Fitting a nanobody to the strands of MepB

The site on MepB, a protein from Microbacteriaceae, asks a binder to cover a hydrophobic patch while accommodating the polar groups around it. Its strands present leucines and isoleucines alongside a glutamine, an arginine and a glutamate, which are costly to take out of water without a partner. The structures and binding outcomes described here are all computational estimates, and none has been measured.

The target sequence is MRTLRARHRDCSEPSADATNADYGAQTLTIDGLTARLRIGRVTPRKVGLFVAVWERGDDGTTRPFAAEGDTELLLVIVRDDAQLGLFTFPRRALCEHGILSVAGEGGKRGFRLYPPWSETSSAQARRTQQWQQGYFETISDLPA

The starting nanobody is EVQLVESGGGLVQAGGSLRLSCVASGITVSDHLLAWYRQPPGNERDWVATIFRRFTGYADSVKGRFTVSRDNAKNTLYLQMNSLEPEDTATYYCWDDFSDIWGQGTLVTVSS

The predicted pose of the binder on its target:
């Protein structure tokens, strides 16, 4: 469906000023556990997608989500022209791969996603795709 | 083709309840990320609630009063609205994220 592709095209990697709303930010709950929902954004000149995963602190600055916080899952919907998929990252994976901050140190405000259909070439991108693949599922029920 | 059709809107007094329905065709509601949005008169469309698999989420303004659910046998999404306030007056839309299809909306008016 070409309409979905048109919705997700951006000129370049999002700037530091991009808001969580640009990535479809929502907070969901399952059995009392907090899940953060995001939309991966295709980046025109780079393989894969980008997702913003930050919160605003009391001082107005942005920061990565904390491992000590309430984030149990990160759900990221990813799509291209013909594919729709979902990453489900548990807290443990987010910590292991440096996405959540620990004691105020480290973490990321965003990171790259490589679903199985991304043709990665650099060693770093291939390693990232490899670990992410364990949290990925294809959504095969696209609308008729 | 994907279609979403909302119903169940109407006039209700503050404190009352309504249940909105969104009947889907062309998708399977159990497998999709579905949401309710509302557009108050003269304002932008605001997120209300999302359901995806066993996950649900609600805007702060409606938590504890609204419940999103679905009936897979009827391929229908519901929004149960309790303790309605005049500020809940809006046209309510269902939305399927995966197909990016919106319904036509159903008007809810909450009187004082």
């Amino acid at each position: 469906m070409r309409t979905l592709r048109a919705r997700h095209r951006d000129c370049s990697e999002p700037s530091a000023d991009a808001t969580n709303a640009d990535y479809g930010a929502q907070t969901l709950t399952i059995d009392g556990l907090t899940a953060r929902l995001r939309i991966g954004r295709v980046t025109p000149r780079k393989v894969g997608l980008f997702v913003a995963v930050w919160e605003r602190g009391d001082d107005g600055t942005t920061r990565p989500f904390a491992a000590e916080g309430d984030t149990e899952l990160l759900l990221v919907i990813v799509r291209d022209d013909a594919q729709l998929g979902l990453f489900t990252f548990p807290r443990r994976a987010l910590c292991e791969h440096g996405i959540l901050s620990v004691a105020g140190e480290g973490g990321k405000r965003g990171f790259r996603l490589y679903p199985p259909w991304s043709e990665t070439s650099s060693a770093q991108a291939r390693r990232t795709q490899q670990w992410q693949q364990g949290y990925f599922e294809t959504i095969s029920d696209l609308p008729a | 083709e994907v279609q979403l059709v909302e119903s169940g809107g109407g006039l209700v007094q503050a404190g009352g309840s309504l249940r909105l329905s969104c009947v889907a065709s062309g998708i399977t509601v159990s497998d999709h990320l579905l949401a309710w949005y509302r557009q108050p008169p003269g304002n932008e469309r605001d997120w209300v609630a999302t359901i995806f698999r066993r996950f649900t989420g609600y805007a702060d303004s409606v938590k504890g009063r609204f419940t999103v659910s679905r009936d897979n046998a009827k391929n229908t999404l519901y929004l149960q609205m309790n303790s309605l306030e005049p500020e809940d007056t809006a046209t309510y839309y269902c939305w399927d994220d995966f197909s990016d299809i919106w319904g036509q909306g159903t008007l809810v008016t909450v009187s004082s």

Numbering runs sequentially along each chain, with no antibody scheme. At the outset, the binder's CDR2 lays Phe52 and Phe55 on the aliphatic patch, while its Arg53 and Arg54 pair with target Glu137 and Asp31. From CDR3, Asp97 pairs with target Arg79, and Phe98 rests on target Leu84 and Ile139. Each round modifies the best design so far, the parent sequence.

Round 1 makes R54Y and S99W, and their predicted effect is to reduce binding sharply. In the parent, binder Arg54 lies against target Ile30 and forms the salt bridge to Asp31, while binder Ser99 touches target Pro143. Tyrosine cannot replace that charge, and tryptophan is far bulkier than serine. Either could be responsible, since the variant cannot be placed reliably.

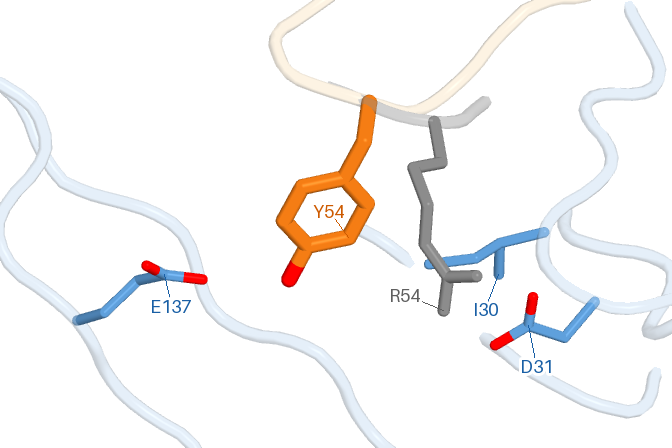
R54Y is shown near target Ile30, Asp31 and Glu137, with the old side chain gray, the new one orange and target residues blue. Only one of the repeated predictions is pictured each time, with dashes for its possible hydrogen bonds; some don't hold up in repeat predictions, and the text doesn't count them.

In round 2, the H32Y and D96W variant loses much of its predicted affinity. His32, in CDR1, hydrogen-bonds to the backbone of target Asp141 and leans on target Pro143, which binder Asp96 only grazes. The variant has no dependable pose. Two larger rings may be too much beside this target loop, but their effects cannot be separated.

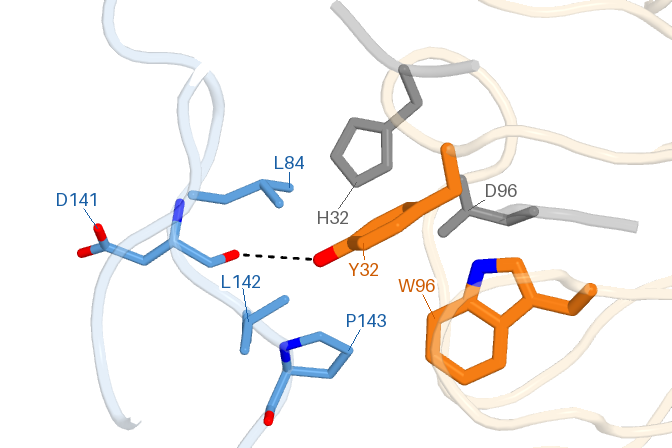
H32Y and D96W are shown with target Leu84, Asp141, Leu142 and Pro143.

Round 3 tries F98W alone, and the computed verdict is much worse binding. The indole keeps target Leu84 but leaves Ile139 for Arg79, Leu142 and Pro143. The nanobody shifts, and although its Phe52 picks up target Ile77 and Ile139, its Arg54 loses the salt bridge to target Asp31. The larger ring seems to find new contacts at the expense of the overall fit.

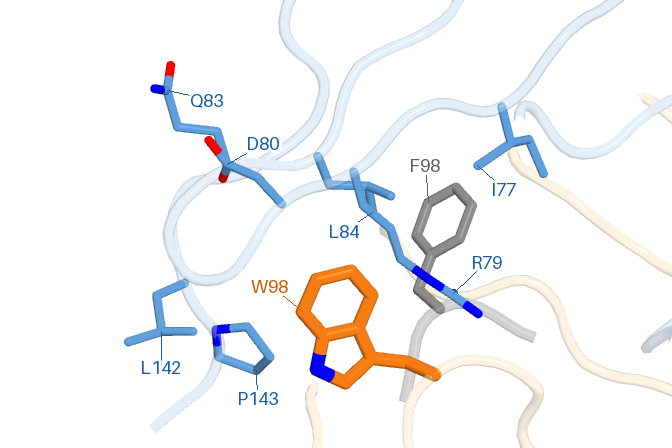
F98W is shown among target Ile77, Arg79, Leu84, Leu142 and Pro143.

Round 4 brings T28S and D100N, which together improve predicted binding. Neither binder position, in CDR1 and CDR3 respectively, holds a consistent target contact before or after. A methyl group and a negative charge are removed and the pose moves, but the contacts do not explain the gain. Both substitutions enter the parent sequence.

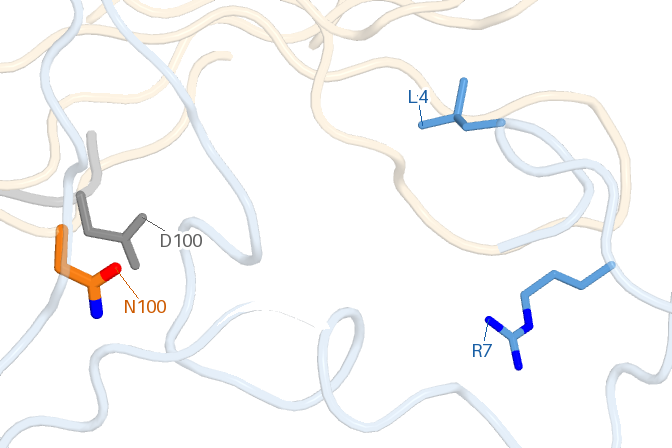
D100N is shown with target Leu4 and Arg7.

With F98K in round 5, the binder is expected to lose a great deal of affinity. Its Phe98 covers target Leu84 and Ile139, and with lysine there no convincing complex emerges. A flexible chain ending in a charge is presumably a poor substitute for a flat, nonpolar ring on this surface.

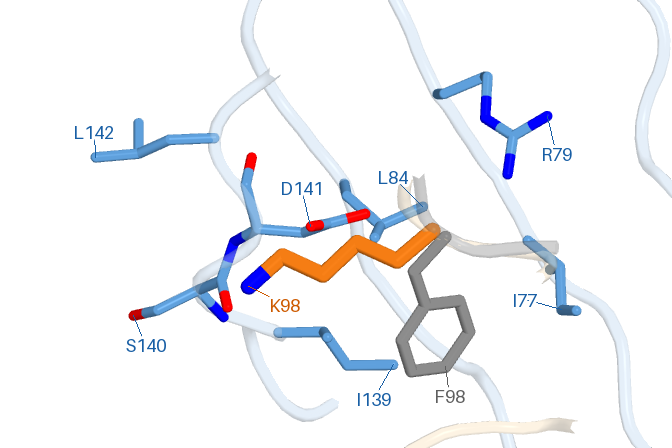
F98K is laid onto the earlier pose, near target Ile77, Arg79, Leu84 and Ile139.

For I27K in round 6, the prediction is greatly worsened binding. Binder Ile27 touched target Pro143 at the start but has no persistent contact in the current parent, and lysine finds none either. The pose nevertheless changes, and binder Asp97 loses a backbone hydrogen bond to target Arg79. The effect may be indirect, perhaps through the shape of CDR1.

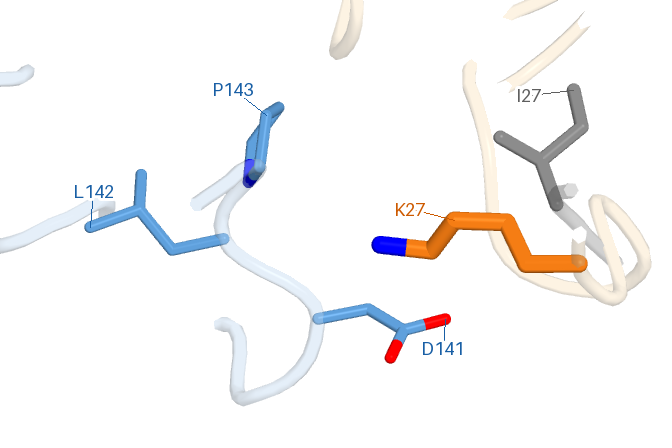
I27K is shown near target Asp141, Leu142 and Pro143, with the old binder laid onto the new pose.

Round 7 combines T50I with F98H, and the modelled effect is a steep reduction in binding. Binder Thr50, in CDR2, hydrogen-bonds to target Gln26 and sits against Leu28, and isoleucine lacks the hydroxyl for that bond. Histidine offers target Leu84 and Ile139 a smaller, more polar ring than phenylalanine. Both are plausible costs, though there is no trustworthy pose in which to check them.

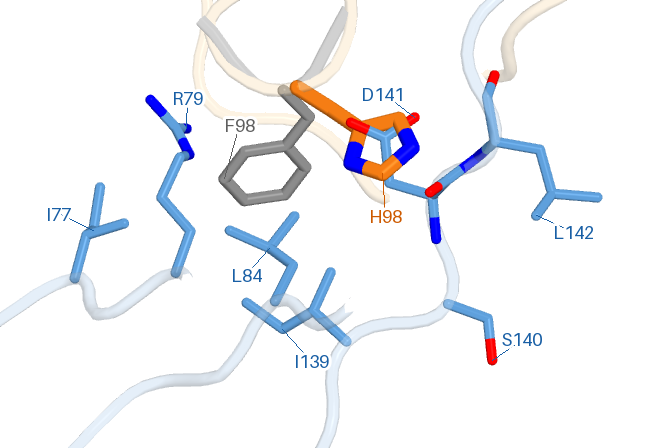
F98H is laid onto the earlier pose, beside target Ile77, Leu84 and Ile139.

In round 8, the W95F variant gains predicted affinity. Binder Trp95, at the base of CDR3, contacts target Tyr23, whereas phenylalanine has no lasting partner on the target. The nanobody repositions, so the smaller ring may let it settle better, although the contacts alone give no reason for the gain. Phe95 is carried forward.

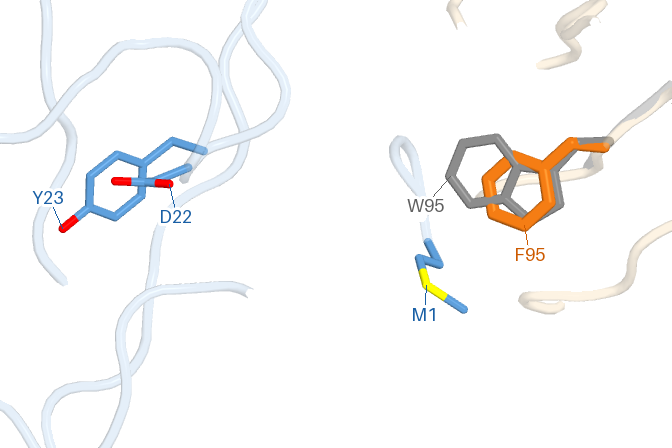
W95F is shown with target Met1, Asp22 and Tyr23.

Round 9 pairs T56I with D97F, and computed binding comes out far worse. Binder residue 56 keeps its main-chain hydrogen bond to the backbone of target Thr29. Binder Phe97 retains the backbone bond to target Arg79 and reaches Ile39 and Ile77, but the salt bridge to Arg79 goes and the pose shifts. The added hydrophobic contact apparently fails to cover the cost of the pair.

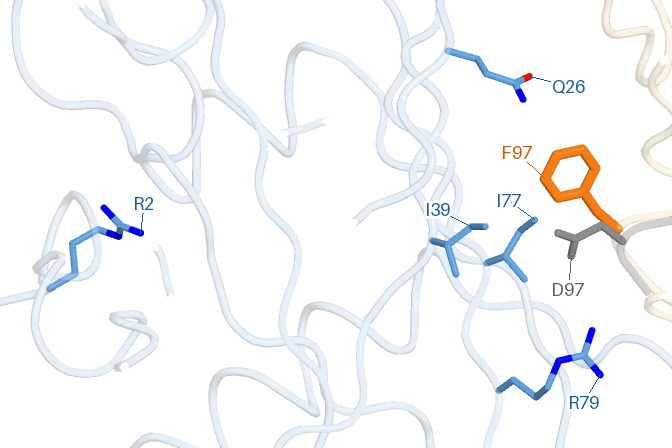
D97F is shown among target Gln26, Ile39, Ile77 and Arg79.

Round 10 makes D97E, which improves predicted binding over the parent. Longer by one methylene, glutamate also reaches target Ile39 and Ile77 and keeps the backbone bond to Arg79. The pose adjusts, the salt bridge again disappears, and binder Leu33 leaves target Ile77. That ion pair therefore looks dispensable, and a side chain combining reach with a polar end may suit this spot. Glu97 joins the parent sequence.

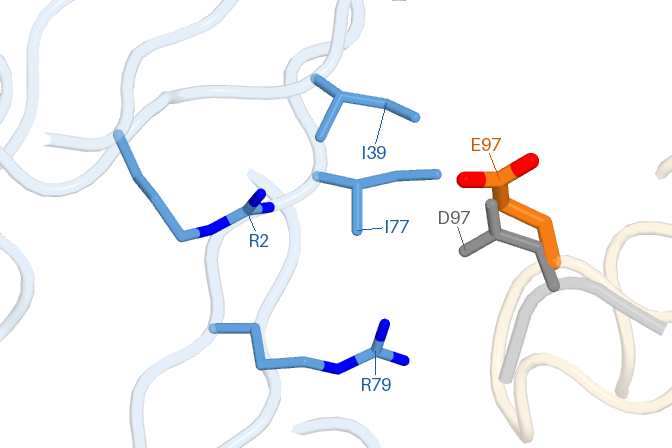
D97E is shown with target Arg2, Ile39, Ile77 and Arg79.

With T56I and E97H in round 11, the binder gains modelled affinity, and both substitutions are kept. Its Ile56 preserves the backbone pairing with target Thr29. Its His97 gives up target Ile39, holds on to Ile77 and the backbone bond to Arg79, and adds a hydrogen bond to Gln26. Binder Leu33 regains target Ile77, and binder Phe52 now meets target Leu75.

The gain cannot be divided between the two substitutions. However, this design differs from the round 9 variant only at position 97, so the predictions clearly prefer histidine to phenylalanine there, probably because its ring can hydrogen-bond as well as pack.

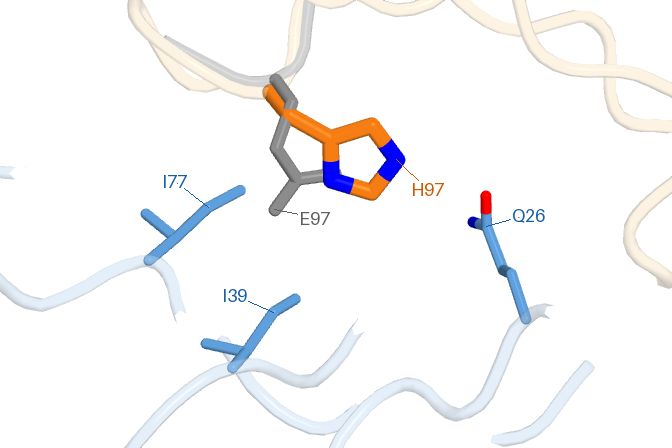
E97H is shown with target Gln26, Ile39 and Ile77.

Round 12 introduces S99E and N100E, and the predicted verdict is much weaker binding. In the parent, binder Ser99 now touches target Leu142, and binder Asn100 hydrogen-bonds to target Arg79. Glu100 makes a salt bridge with that arginine, but Glu99 finds no stable partner. As the pose moves, binder Phe52 loses target Leu75 and binder His97 loses target Ile77. The new ion pair seems a poor exchange for that packing.

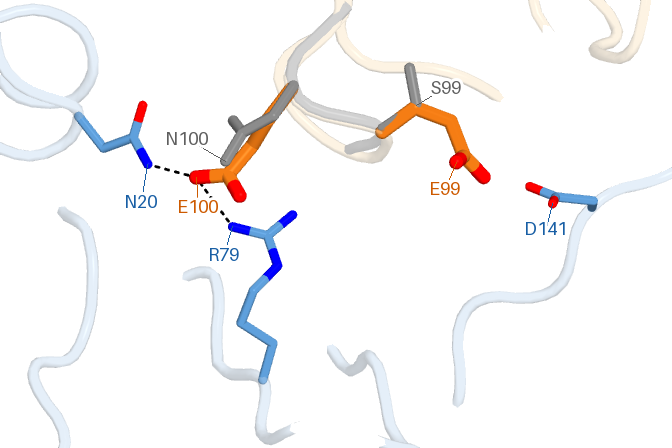
S99E and N100E are shown near target Asn20, Arg79 and Asp141, with the old binder laid onto the new pose.

In round 13, G26Y and H97F together strongly reduce expected binding, and the variant has no reliable placement. Binder Gly26, in CDR1, only brushes target Pro143, and tyrosine adds considerable bulk there. Phenylalanine cannot make the hydrogen bond from binder His97 to target Gln26. That loss fits the earlier comparison at position 97, although the tyrosine may contribute too.

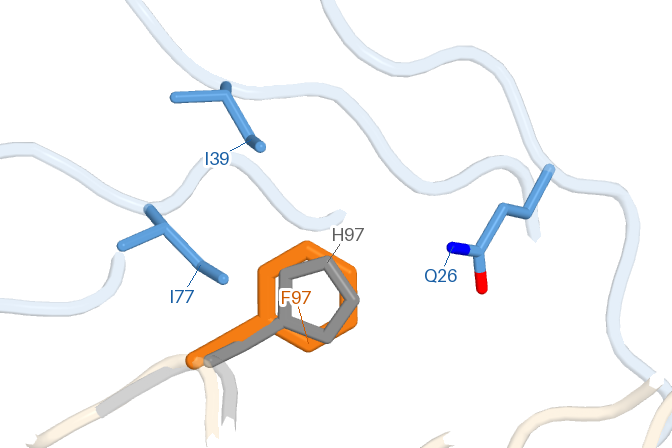
H97F is laid onto the earlier pose, beside target Gln26, Ile39 and Ile77.

The G26A variant of round 14 essentially keeps its predicted affinity. Alanine, like glycine, makes only glancing contact with target Pro143. A methyl group appears to be tolerated at this edge of the interface without adding anything, and the parent retains Gly26.

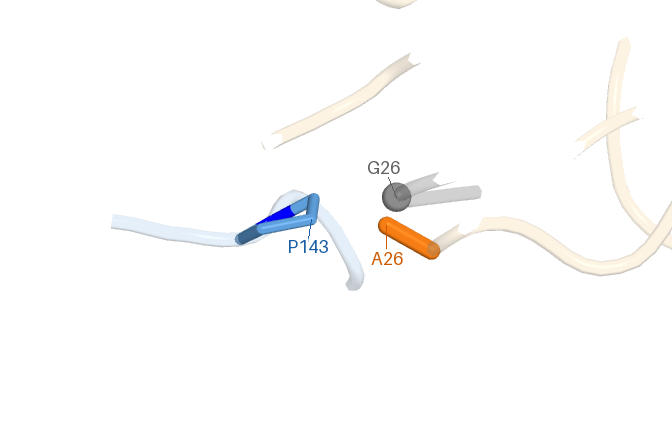
G26A is shown beside target Pro143.

For F52W in round 15, computed binding is far worse. Tryptophan contacts target Leu75 and Leu86 just as binder Phe52 does, but nearby binder Phe55 loses its own contact with target Leu75. The larger ring gains no new partner and may crowd its CDR2 neighbour off part of the patch.

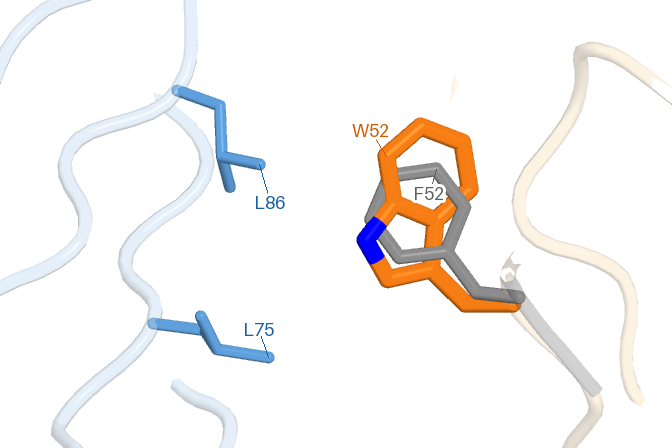
F52W is shown against target Leu75 and Leu86.

Round 16 restores two starting residues through I56T and F95W, and the predicted effect is a large drop in binding. Locally little changes, as binder residue 56 still pairs with the backbone of target Thr29 and binder residue 95 still lacks a regular contact. Elsewhere, binder Phe55 leaves target Leu75, and binder His97 and Asn100 lose their hydrogen bonds to target Gln26 and Arg79. This suggests that Ile56, Phe95 or both support the interface indirectly, and the parent keeps them.

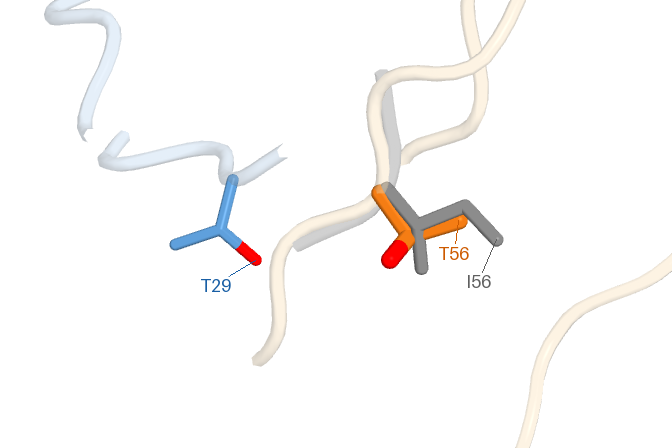
I56T is shown with target Thr29.

The best design is the one from round 11, which differs from the start by T28S, T56I, W95F, D97H and D100N. It is predicted to bind far better than the starting nanobody, and its interface is modelled with confidence.

Its sequence is EVQLVESGGGLVQAGGSLRLSCVASGISVSDHLLAWYRQPPGNERDWVATIFRRFIGYADSVKGRFTVSRDNAKNTLYLQMNSLEPEDTATYYCFDHFSNIWGQGTLVTVSS

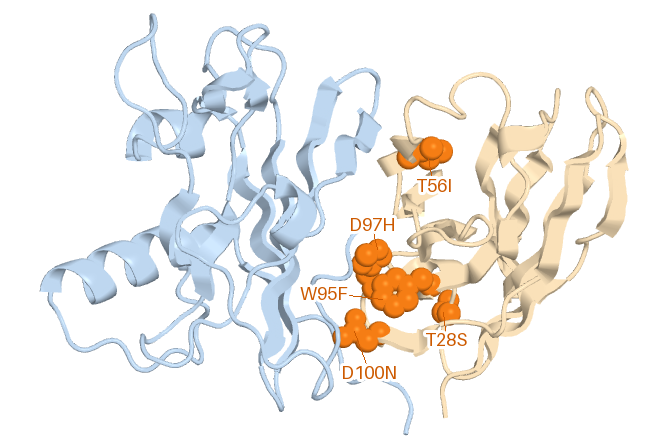
The whole final complex is shown with the target pale blue, the binder pale orange and the side chains that differ from the start as orange spheres.

What the predictions favor against this target is a hydrophobic centre built from rings of moderate size. Binder Phe52 covers target Leu75 and Leu86, binder Phe55 spans target Leu28, Ile30, Ala35, Leu73 and Leu75, and binder Phe98 lies on target Ile77, Leu84 and Ile139. Binder Leu33 adds aliphatic contact with target Leu37 and Ile77.

Around that centre, the favored design supplies polar partners. Target Gln26 hydrogen-bonds with binder Thr50 and His97 and with framework Tyr37 and Trp47. Target Arg79 is held by binder Asn100 and by backbone bonds from binder residues 97 and 98. The binder's Arg53 and Arg54 match target Glu137 and Asp31, and its Ile56 pairs with target Thr29 through the main chain.

The predictions argue against tryptophan at binder positions 52, 95 and 98, lysine at 27 or 98, phenylalanine in place of His97, and paired glutamates at 99 and 100. They favor judging any new contact by what happens to the rest of the interface, since an added salt bridge or a larger ring can come with lost contacts several residues away.